The target is a bacterial RNA-binding protein.

Target sequence: MTSENYLSQTRELAGVPVNVTSYKIGDRFYCHVSSVDPGATIARVEAASSAAAETLALGKAAARLSGKRG

Starting binder sequence: SITYYLVDPDDEEHEFDSIKEAVNFAIELMKKNGVKSAKISVFTDKGWLATIIIRLNKDGSIKSVLVKDSKSGKEYNYDDYLKLLLN

The predicted pose of the binder on its target:
């Protein structure tokens, strides 16, 4: 099984430069948010659609970057 | 509280509340998957604290463990960073 619809974009989230990487494998959609420097994953989500995966991953990453979950 | 976070090569999430457990787990993952580098994101209730960067030699021994502070961008070796956390 191979990944499809690979997309990676650089954005700013909570004042932090991040890479937002999306792809699908089969019927599942994935989104990873990682720091641009040094390149470590901040959040990862799997969802039933690309939009849902991205929205959830960005929300999870933003909370972790700003500490709102604490 | 401090959370140590990484995603393994099989795309599974792992969280730890101990720096030693997180580092040991990452090293074992690198050995298992034949990779020489791993990064661990460090989060607190106040946000993103640091990133731990682990590198291995060909024989599986530790080449380096560095910690990059998120605010300053300064890099510390692991032992020095542990002293900062304890103080």
């Amino acid at each position: 099984m191979t990944s499809e619809n690979y997309l990676s974009q650089t954005r700013e989230l909570a004042g932090v430069p991040v890479n937002v990487t999306s792809y699908k494998i089969g019927d599942r959609f994935y989104c990873h948010v990682s720091s641009v420097d040094p390149g470590a994953t901040i959040a990862r989500v799997e969802a039933a659609s690309s939009a849902a995966a991205e929205t959830l991953a960005l929300g999870k990453a933003a909370a972790r970057l700003s500490g709102k979950r604490g | 509280s401090i959370t140590y976070y990484l995603v393994d090569p099989d795309d599974e999430e792992h969280e730890f509340d101990s720096i030693k457990e997180a580092v040991n787990f990452a090293i074992e993952l690198m050995k298992k998957n034949g990779v020489k580098s791993a990064k661990i994101s460090v989060f607190t209730d106040k946000g993103w604290l640091a990133t731990i960067i682990i590198r291995l030699n060909k024989d599986g021994s530790i080449k380096s463990v560095l910690v990059k502070d998120s605010k300053s961008g300064k890099e510390y070796n692991y032992d020095d960073y542990l002293k900062l956390l304890l103080n």

All structures and outcomes described here are computed predictions, and none has been measured in the laboratory.

Round 1 changed the binder's K to R at position 31 and W to F at position 48. Predicted affinity decreased, so the starting design remained the current lead. Position 31, in the first helix, had no stable target contact with either side chain. The loop residue W48 had rested against target V16, S35, P38 and L65, whereas the smaller phenylalanine kept only V16 and L65. A backbone hydrogen bond to target R64 also disappeared, making position 48 the likelier source of the loss.

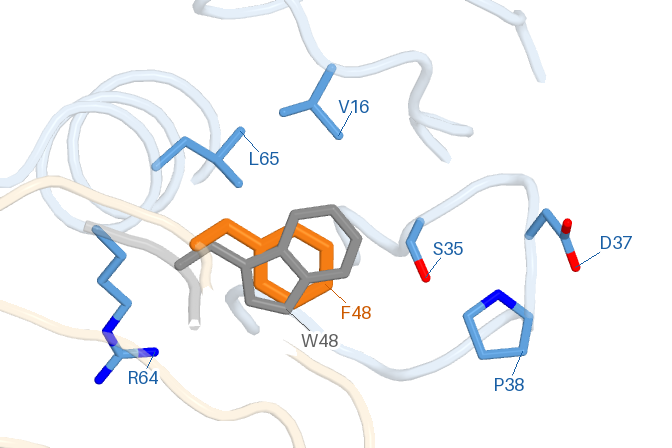
W to F at position 48, with the old side chain gray, the new one orange, and target residues including V16, S35, P38 and L65 blue. Each close-up shows one of several predicted models, with close polar atoms joined by dashes; the text follows the consensus of the predictions, so the two can differ.

Round 2 combined Y to H at position 5 with D to S at position 11, and was computed to be unfavorable. On the first strand, Y5 had covered target T41, I42, A43 and R64 and hydrogen-bonded to the R44 backbone; histidine only grazed R64. In the following loop, serine gave up D11's salt bridge to target R44 and its hydrogen bonds to Y23 and H32. Either loss could have mattered.

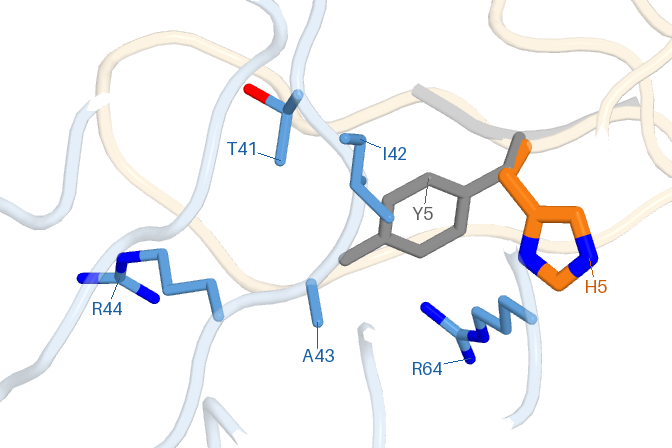
Y to H at position 5, beside target T41, I42, A43, R44 and R64.

In round 3, W to Y at position 48 and Y to F at position 78 were together predicted to be deleterious. The variant could not be placed reliably on the target. Because Y78, in the second helix, had made no lasting target contact, removal of the broad tryptophan ring was the more plausible cause.

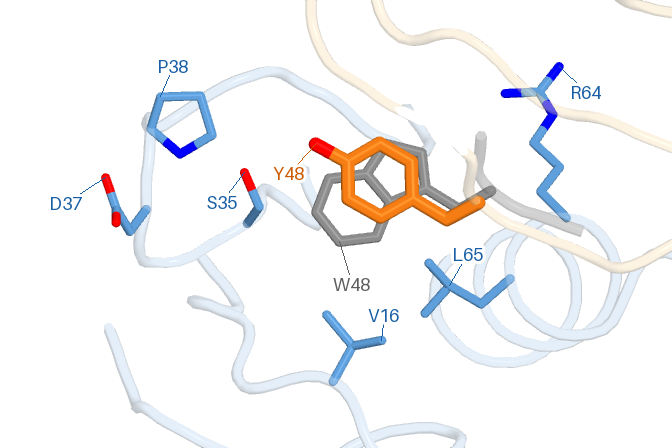
W to Y at position 48, near target V16, S35, P38 and L65.

Round 4 introduced Y to F at position 5 and F to S at position 43. Predicted affinity decreased sharply, and no dependable binding arrangement emerged. The first mutation removed a hydroxyl capable of hydrogen bonding. The second removed a third-strand ring that had lain against target I42 and R64, surfaces that a small polar serine would cover poorly.

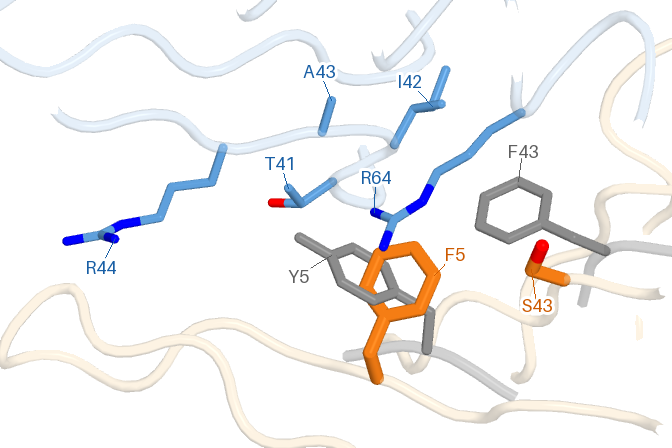
Y to F at position 5 and F to S at position 43, with target I42, R44 and R64.

Round 5 changed I to G at position 2 and V to I at position 42. This variant was expected to be a much stronger binder and became the current lead. Neither position, in the opening loop and third strand respectively, held a target contact before or after. Elsewhere, binder Y5 left target T41 and I42 and gained R69, binder V7 moved from target T41 to R64, and binder D11 gained a hydrogen bond to the target R44 backbone. An indirect adjustment of the sheet was possible, but the contacts did not establish a cause.

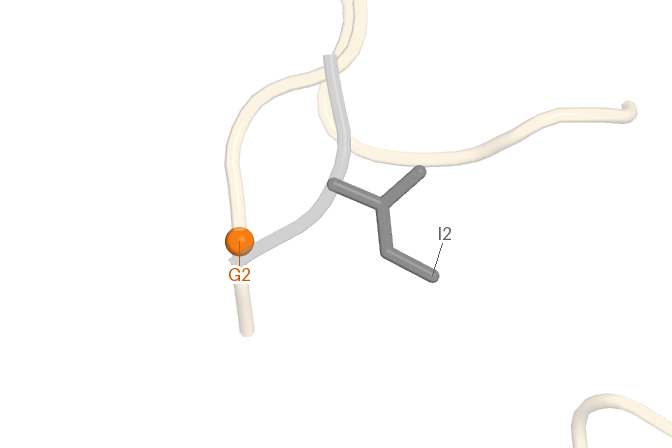
I to G at position 2, with the old binder laid onto the new pose and no target residue close enough to draw.

Round 6 paired S to D at position 41 with F to I at position 43, a combination computed to be strongly unfavorable. Its placement on the target was uncertain. In the lead, these third-strand residues had supplied a hydrogen bond to the target T41 backbone and aromatic packing against target I42 and R64, and both interactions may have suffered.

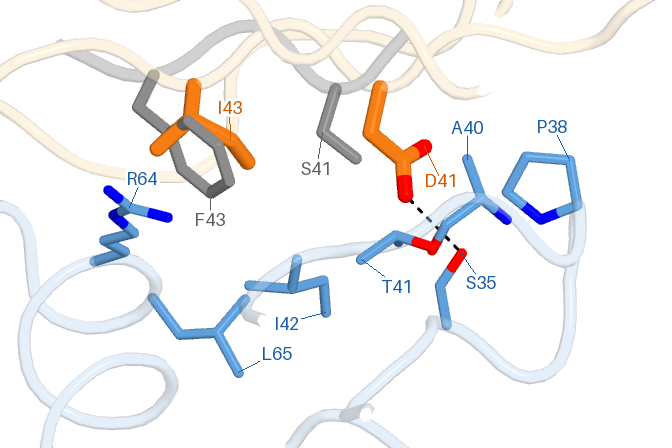
S to D at position 41 and F to I at position 43, near target A40, T41, I42 and R64.

Round 7 tried F to Y at position 25 with S to D at position 41, and predicted affinity decreased greatly. The helical position 25 stayed out of the interface. Aspartate lost the serine's hydrogen bond and only brushed target A40, T41 and I42. Unlike serine, a carboxylate cannot donate a hydrogen bond, and its charge probably suited this uncharged stretch poorly.

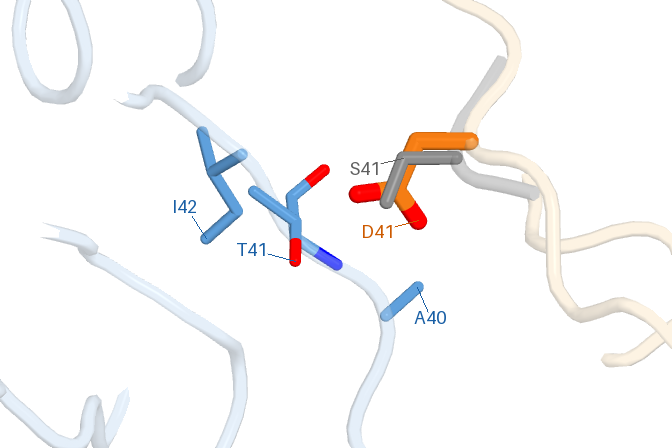
S to D at position 41, beside target A40, T41 and I42.

In round 8, E to Q at position 15 and G to Y at position 47 were predicted to be highly deleterious. No reliable complex was obtained. Glutamine removed the charge with which E15, on the second strand, had paired with target R69. The loop residue G47 had skimmed target R64 through G67, where a bulky ring may not have fitted.

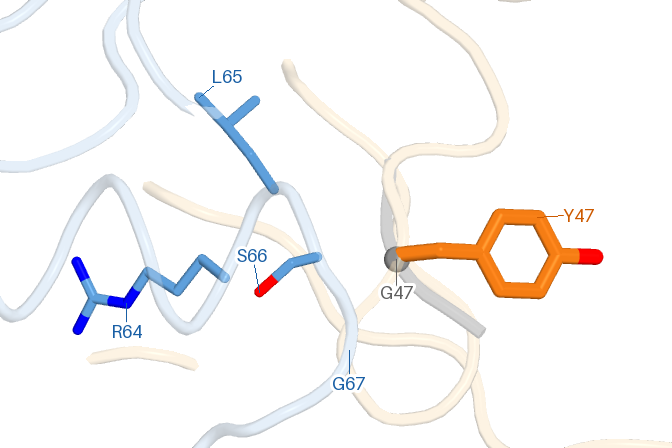
G to Y at position 47, with the variant laid onto the earlier pose beside target R64, L65, S66 and G67.

Round 9 introduced E to K at position 12 and E to D at position 15. Predicted affinity increased, and both mutations were carried forward. The shorter acid at position 15 preserved the salt bridge to target R69, while loop position 12 had no persistent target contact in either form. The contacts therefore left the gain unexplained.

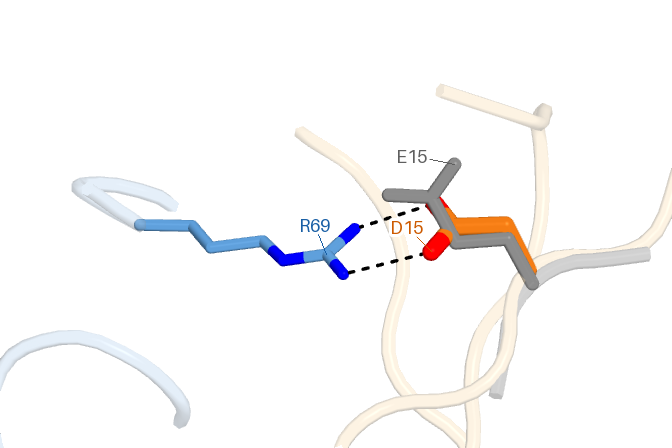
E to D at position 15, beside target R69.

Round 10 changed D to E at position 11 and E to Q at position 13, giving what was expected to be a weaker binder. E11 retained the aspartate's contacts, including salt bridges to target K60 and R64. In the same loop, Q13 exchanged salt bridges with target R64 and R69 for a hydrogen bond to the G70 backbone. Losing a negative charge beside this basic patch was the probable cost.

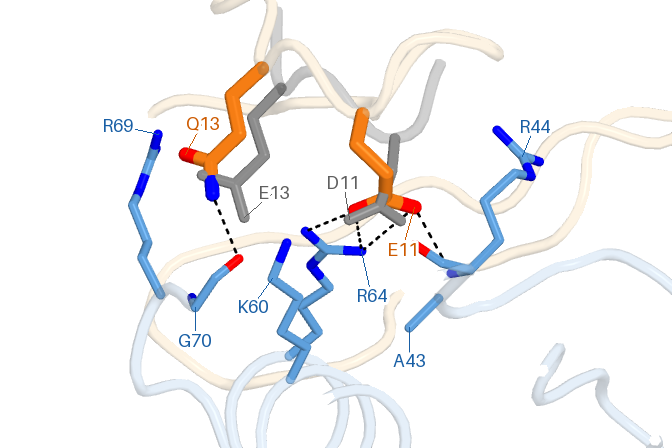
D to E at position 11 and E to Q at position 13, with target R44, K60, R64, R69 and G70.

Round 11 combined P to I at position 9 with D to E at position 15. The pair was computed to be favorable and gave the new current lead. The loop proline had only grazed target R44, and isoleucine made no stable contact, but the restored E15 bridged to both target R64 and R69. The binder also shifted: its Y4 met target R69, and its L6 and D8 engaged target T41, while its Y5 and V7 left target R64. Greater reach at position 15 or a less constrained loop may have helped, although the shorter acid had been part of a gain in round 9.

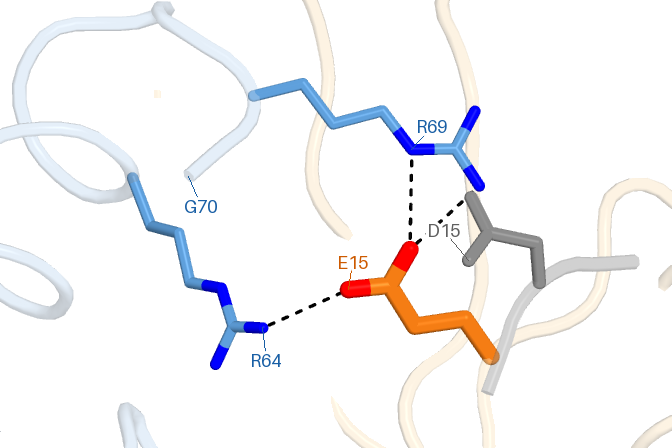
D to E at position 15, with the old binder laid onto the new pose near target R64, R69 and G70.

In round 12, the mutations were K to Q at position 12 and S to Y at position 41, and predicted affinity decreased steeply. Position 12 lost only a marginal contact with target R44. Y41 packed against target A40, T41 and I42, and hydrogen-bonded to S35 and the A40 backbone in place of the T41 backbone. Meanwhile, binder L6 lost target T41 and binder D8 rearranged its contacts. Accommodating the ring may have cost more than its new interactions returned.

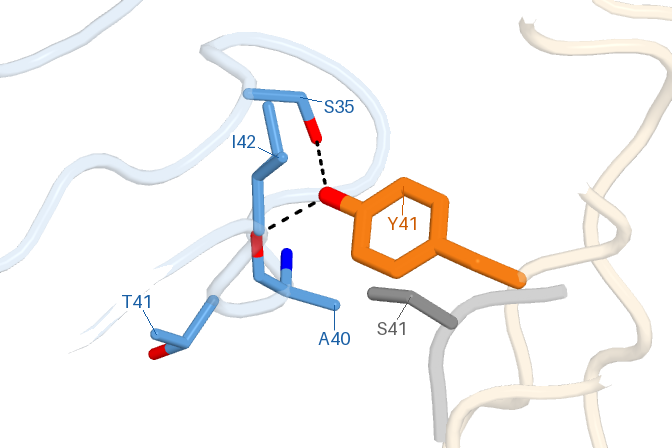
S to Y at position 41, among target S35, A40, T41 and I42.

Round 13 tested S to Q at position 41 with K to L at position 68. The result was expected to be a much weaker binder. Glutamine kept a hydrogen bond to the target T41 backbone and added others to S35 and A40. However, leucine on the fifth strand lost K68's salt bridge to target D37, and binder D8 lost its bridge to target R44. The added hydrogen bonds apparently did not compensate.

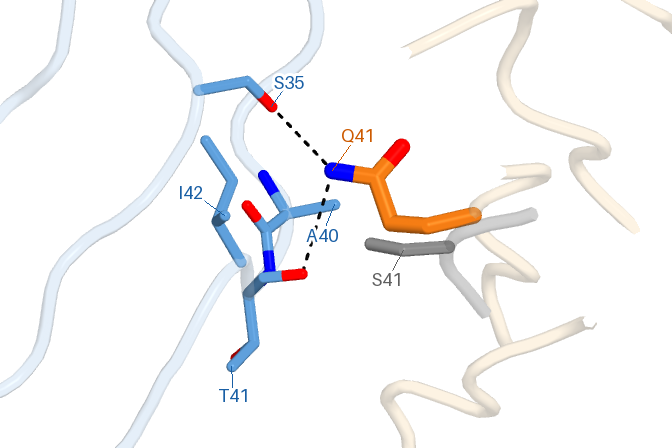
S to Q at position 41, with target S35, A40, T41 and I42.

Round 14 made the mutations E to F at position 13 and F to E at position 43, which were predicted to be severely deleterious. The binding geometry was unresolved. In the lead, E13 had formed salt bridges with target K60 and R64, and F43 had covered target I42 and R64. The exchange probably mismatched both sites, putting a nonpolar ring among charges and a charge against nonpolar surface.

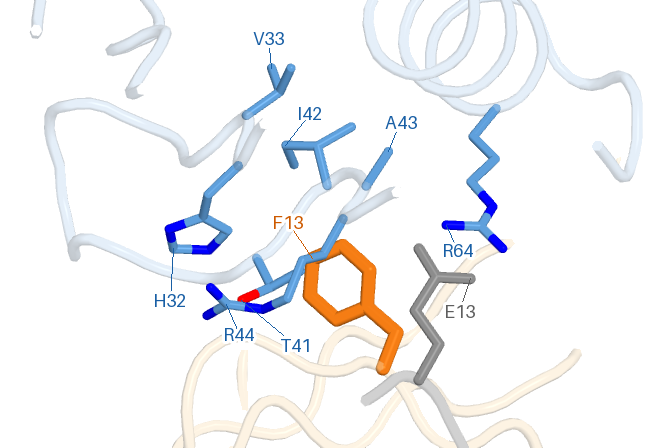
E to F at position 13, with the variant laid onto the earlier pose near target A43, R44 and R64.

In round 15, E to K at position 15 and T to E at position 51 were computed to be very unfavorable. The variant had no trustworthy placement. Lysine would face repulsion from target R64 and R69, the former partners of E15. On the fourth strand, glutamate would bring a charge to where T51 had nestled against target P38 and A40.

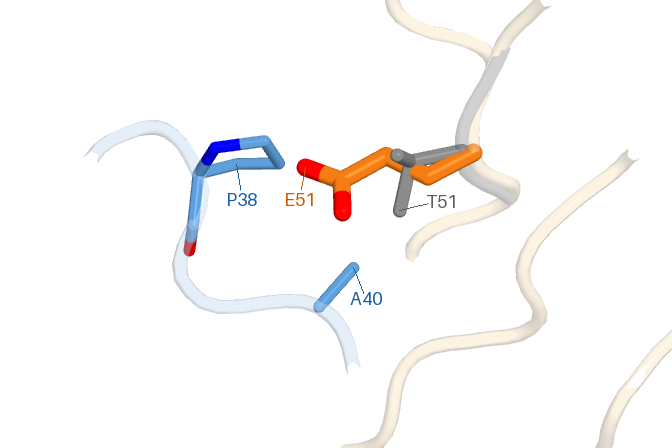
T to E at position 51, with the variant laid onto the earlier pose beside target P38 and A40.

Round 16 changed K to V at position 39 and W to F at position 48. Predicted affinity decreased. On the third strand, the long K39 had stretched along target P38, G39 and A40, whereas valine reached only A40. F48 gained target A40 but lost V16, P38 and I42. As in round 1, reduced coverage of nonpolar surface was a reasonable explanation.

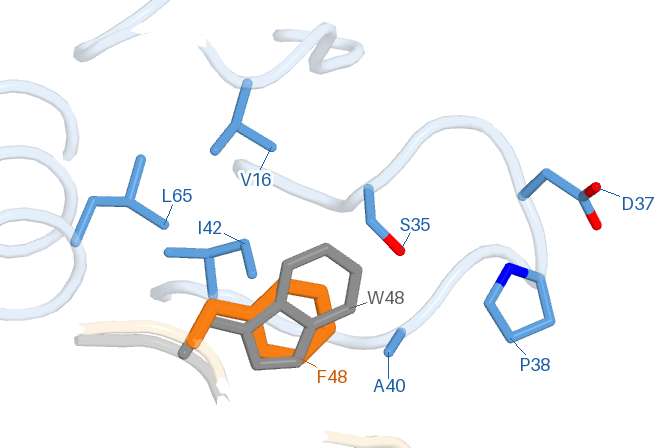
W to F at position 48, near target V16, S35, P38, A40, I42 and L65.

Round 17 paired E to G at position 13 with E to D at position 15, and was predicted to be strongly deleterious. Glycine surrendered E13's salt bridges to target K60 and R64 and its contacts with R44. D15 still reached target R64 but no longer R69. Together, these losses probably loosened the hold on the basic patch.

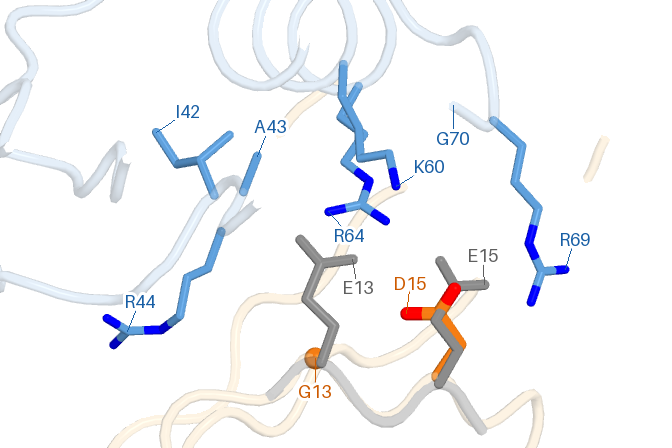
E to G at position 13 and E to D at position 15, with target R44, K60, R64 and R69.

With E to L at position 13 and K to L at position 68, the round 18 variant was expected to be a weaker binder. L13 made only glancing contacts where glutamate had paired with target K60 and R64. L68 stayed against target P38 but could not pair with D37. At both sites, nonpolar bulk seemed a poor substitute for complementary charge.

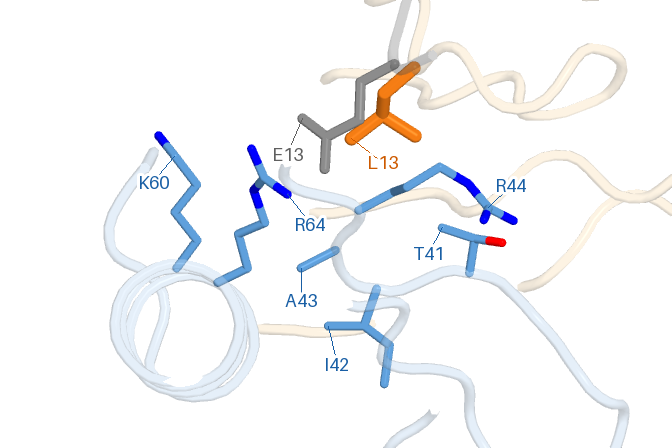
E to L at position 13, near target T41, A43, R44, K60 and R64.

Round 19 introduced S to D at position 41 and T to L at position 51, and was computed to be highly unfavorable. Leucine preserved the packing against target P38 and A40, while aspartate again lost the hydrogen bond to the target T41 backbone. The resemblance to round 7 pointed to D41, although that mutation was never tested alone.

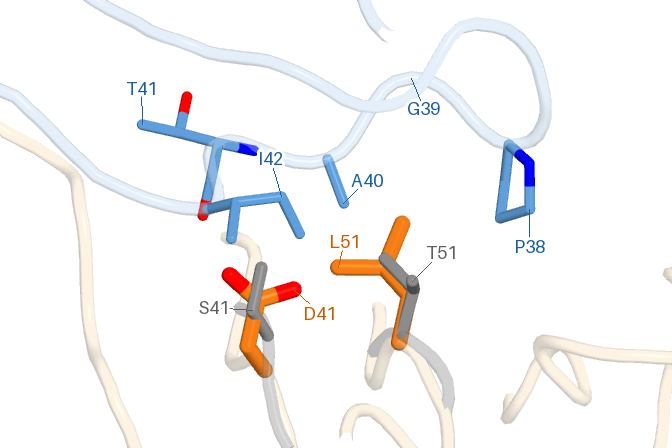
T to L at position 51 and S to D at position 41, beside target P38, A40, T41 and I42.

The best design overall was the lead from round 11: SGTYYLVDIDDKEHEFDSIKEAVNFAIELMKKNGVKSAKISIFTDKGWLATIIIRLNKDGSIKSVLVKDSKSGKEYNYDDYLKLLLN

It was expected to be a much stronger binder than the starting design. It carried I to G at position 2, P to I at position 9, E to K at position 12 and V to I at position 42, with position 15 back at glutamate. None of the new side chains made a firm target contact, so their predicted benefit was probably indirect.

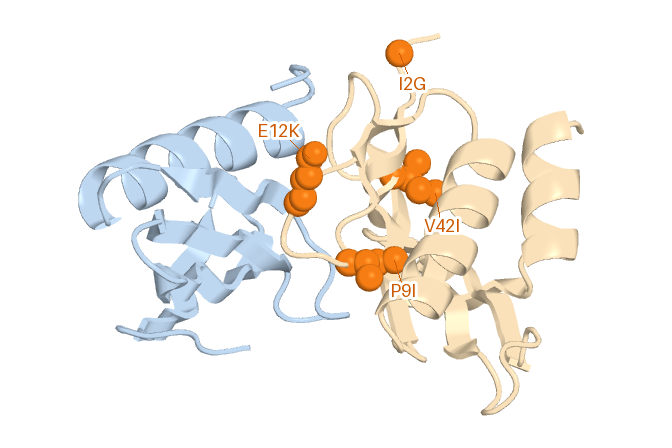
The whole final complex, with the target pale blue, the binder pale orange and side chains that differ from the start as orange spheres.

For this target, the predictions favored an acidic binder edge, with D8, D11, E13, E15 and D17 facing the basic patch of target R44, K60, R64 and R69, and a positive binder K68 opposite target D37. They favored aromatic F43 against target I42 and R64, and the full tryptophan ring at position 48 across target V16, S35, P38, I42 and L65. Along the target loop from P38 to T41, they favored packing by binder L6, K39 and T51, with a small serine at position 41 bonding to the backbone. Since mutations came in pairs, these individual preferences remained inferences. The changes to avoid, by these predictions, were removing or reversing the paired charges, shrinking the aromatic residues, and placing a charged or larger side chain at position 41, even when it added contacts.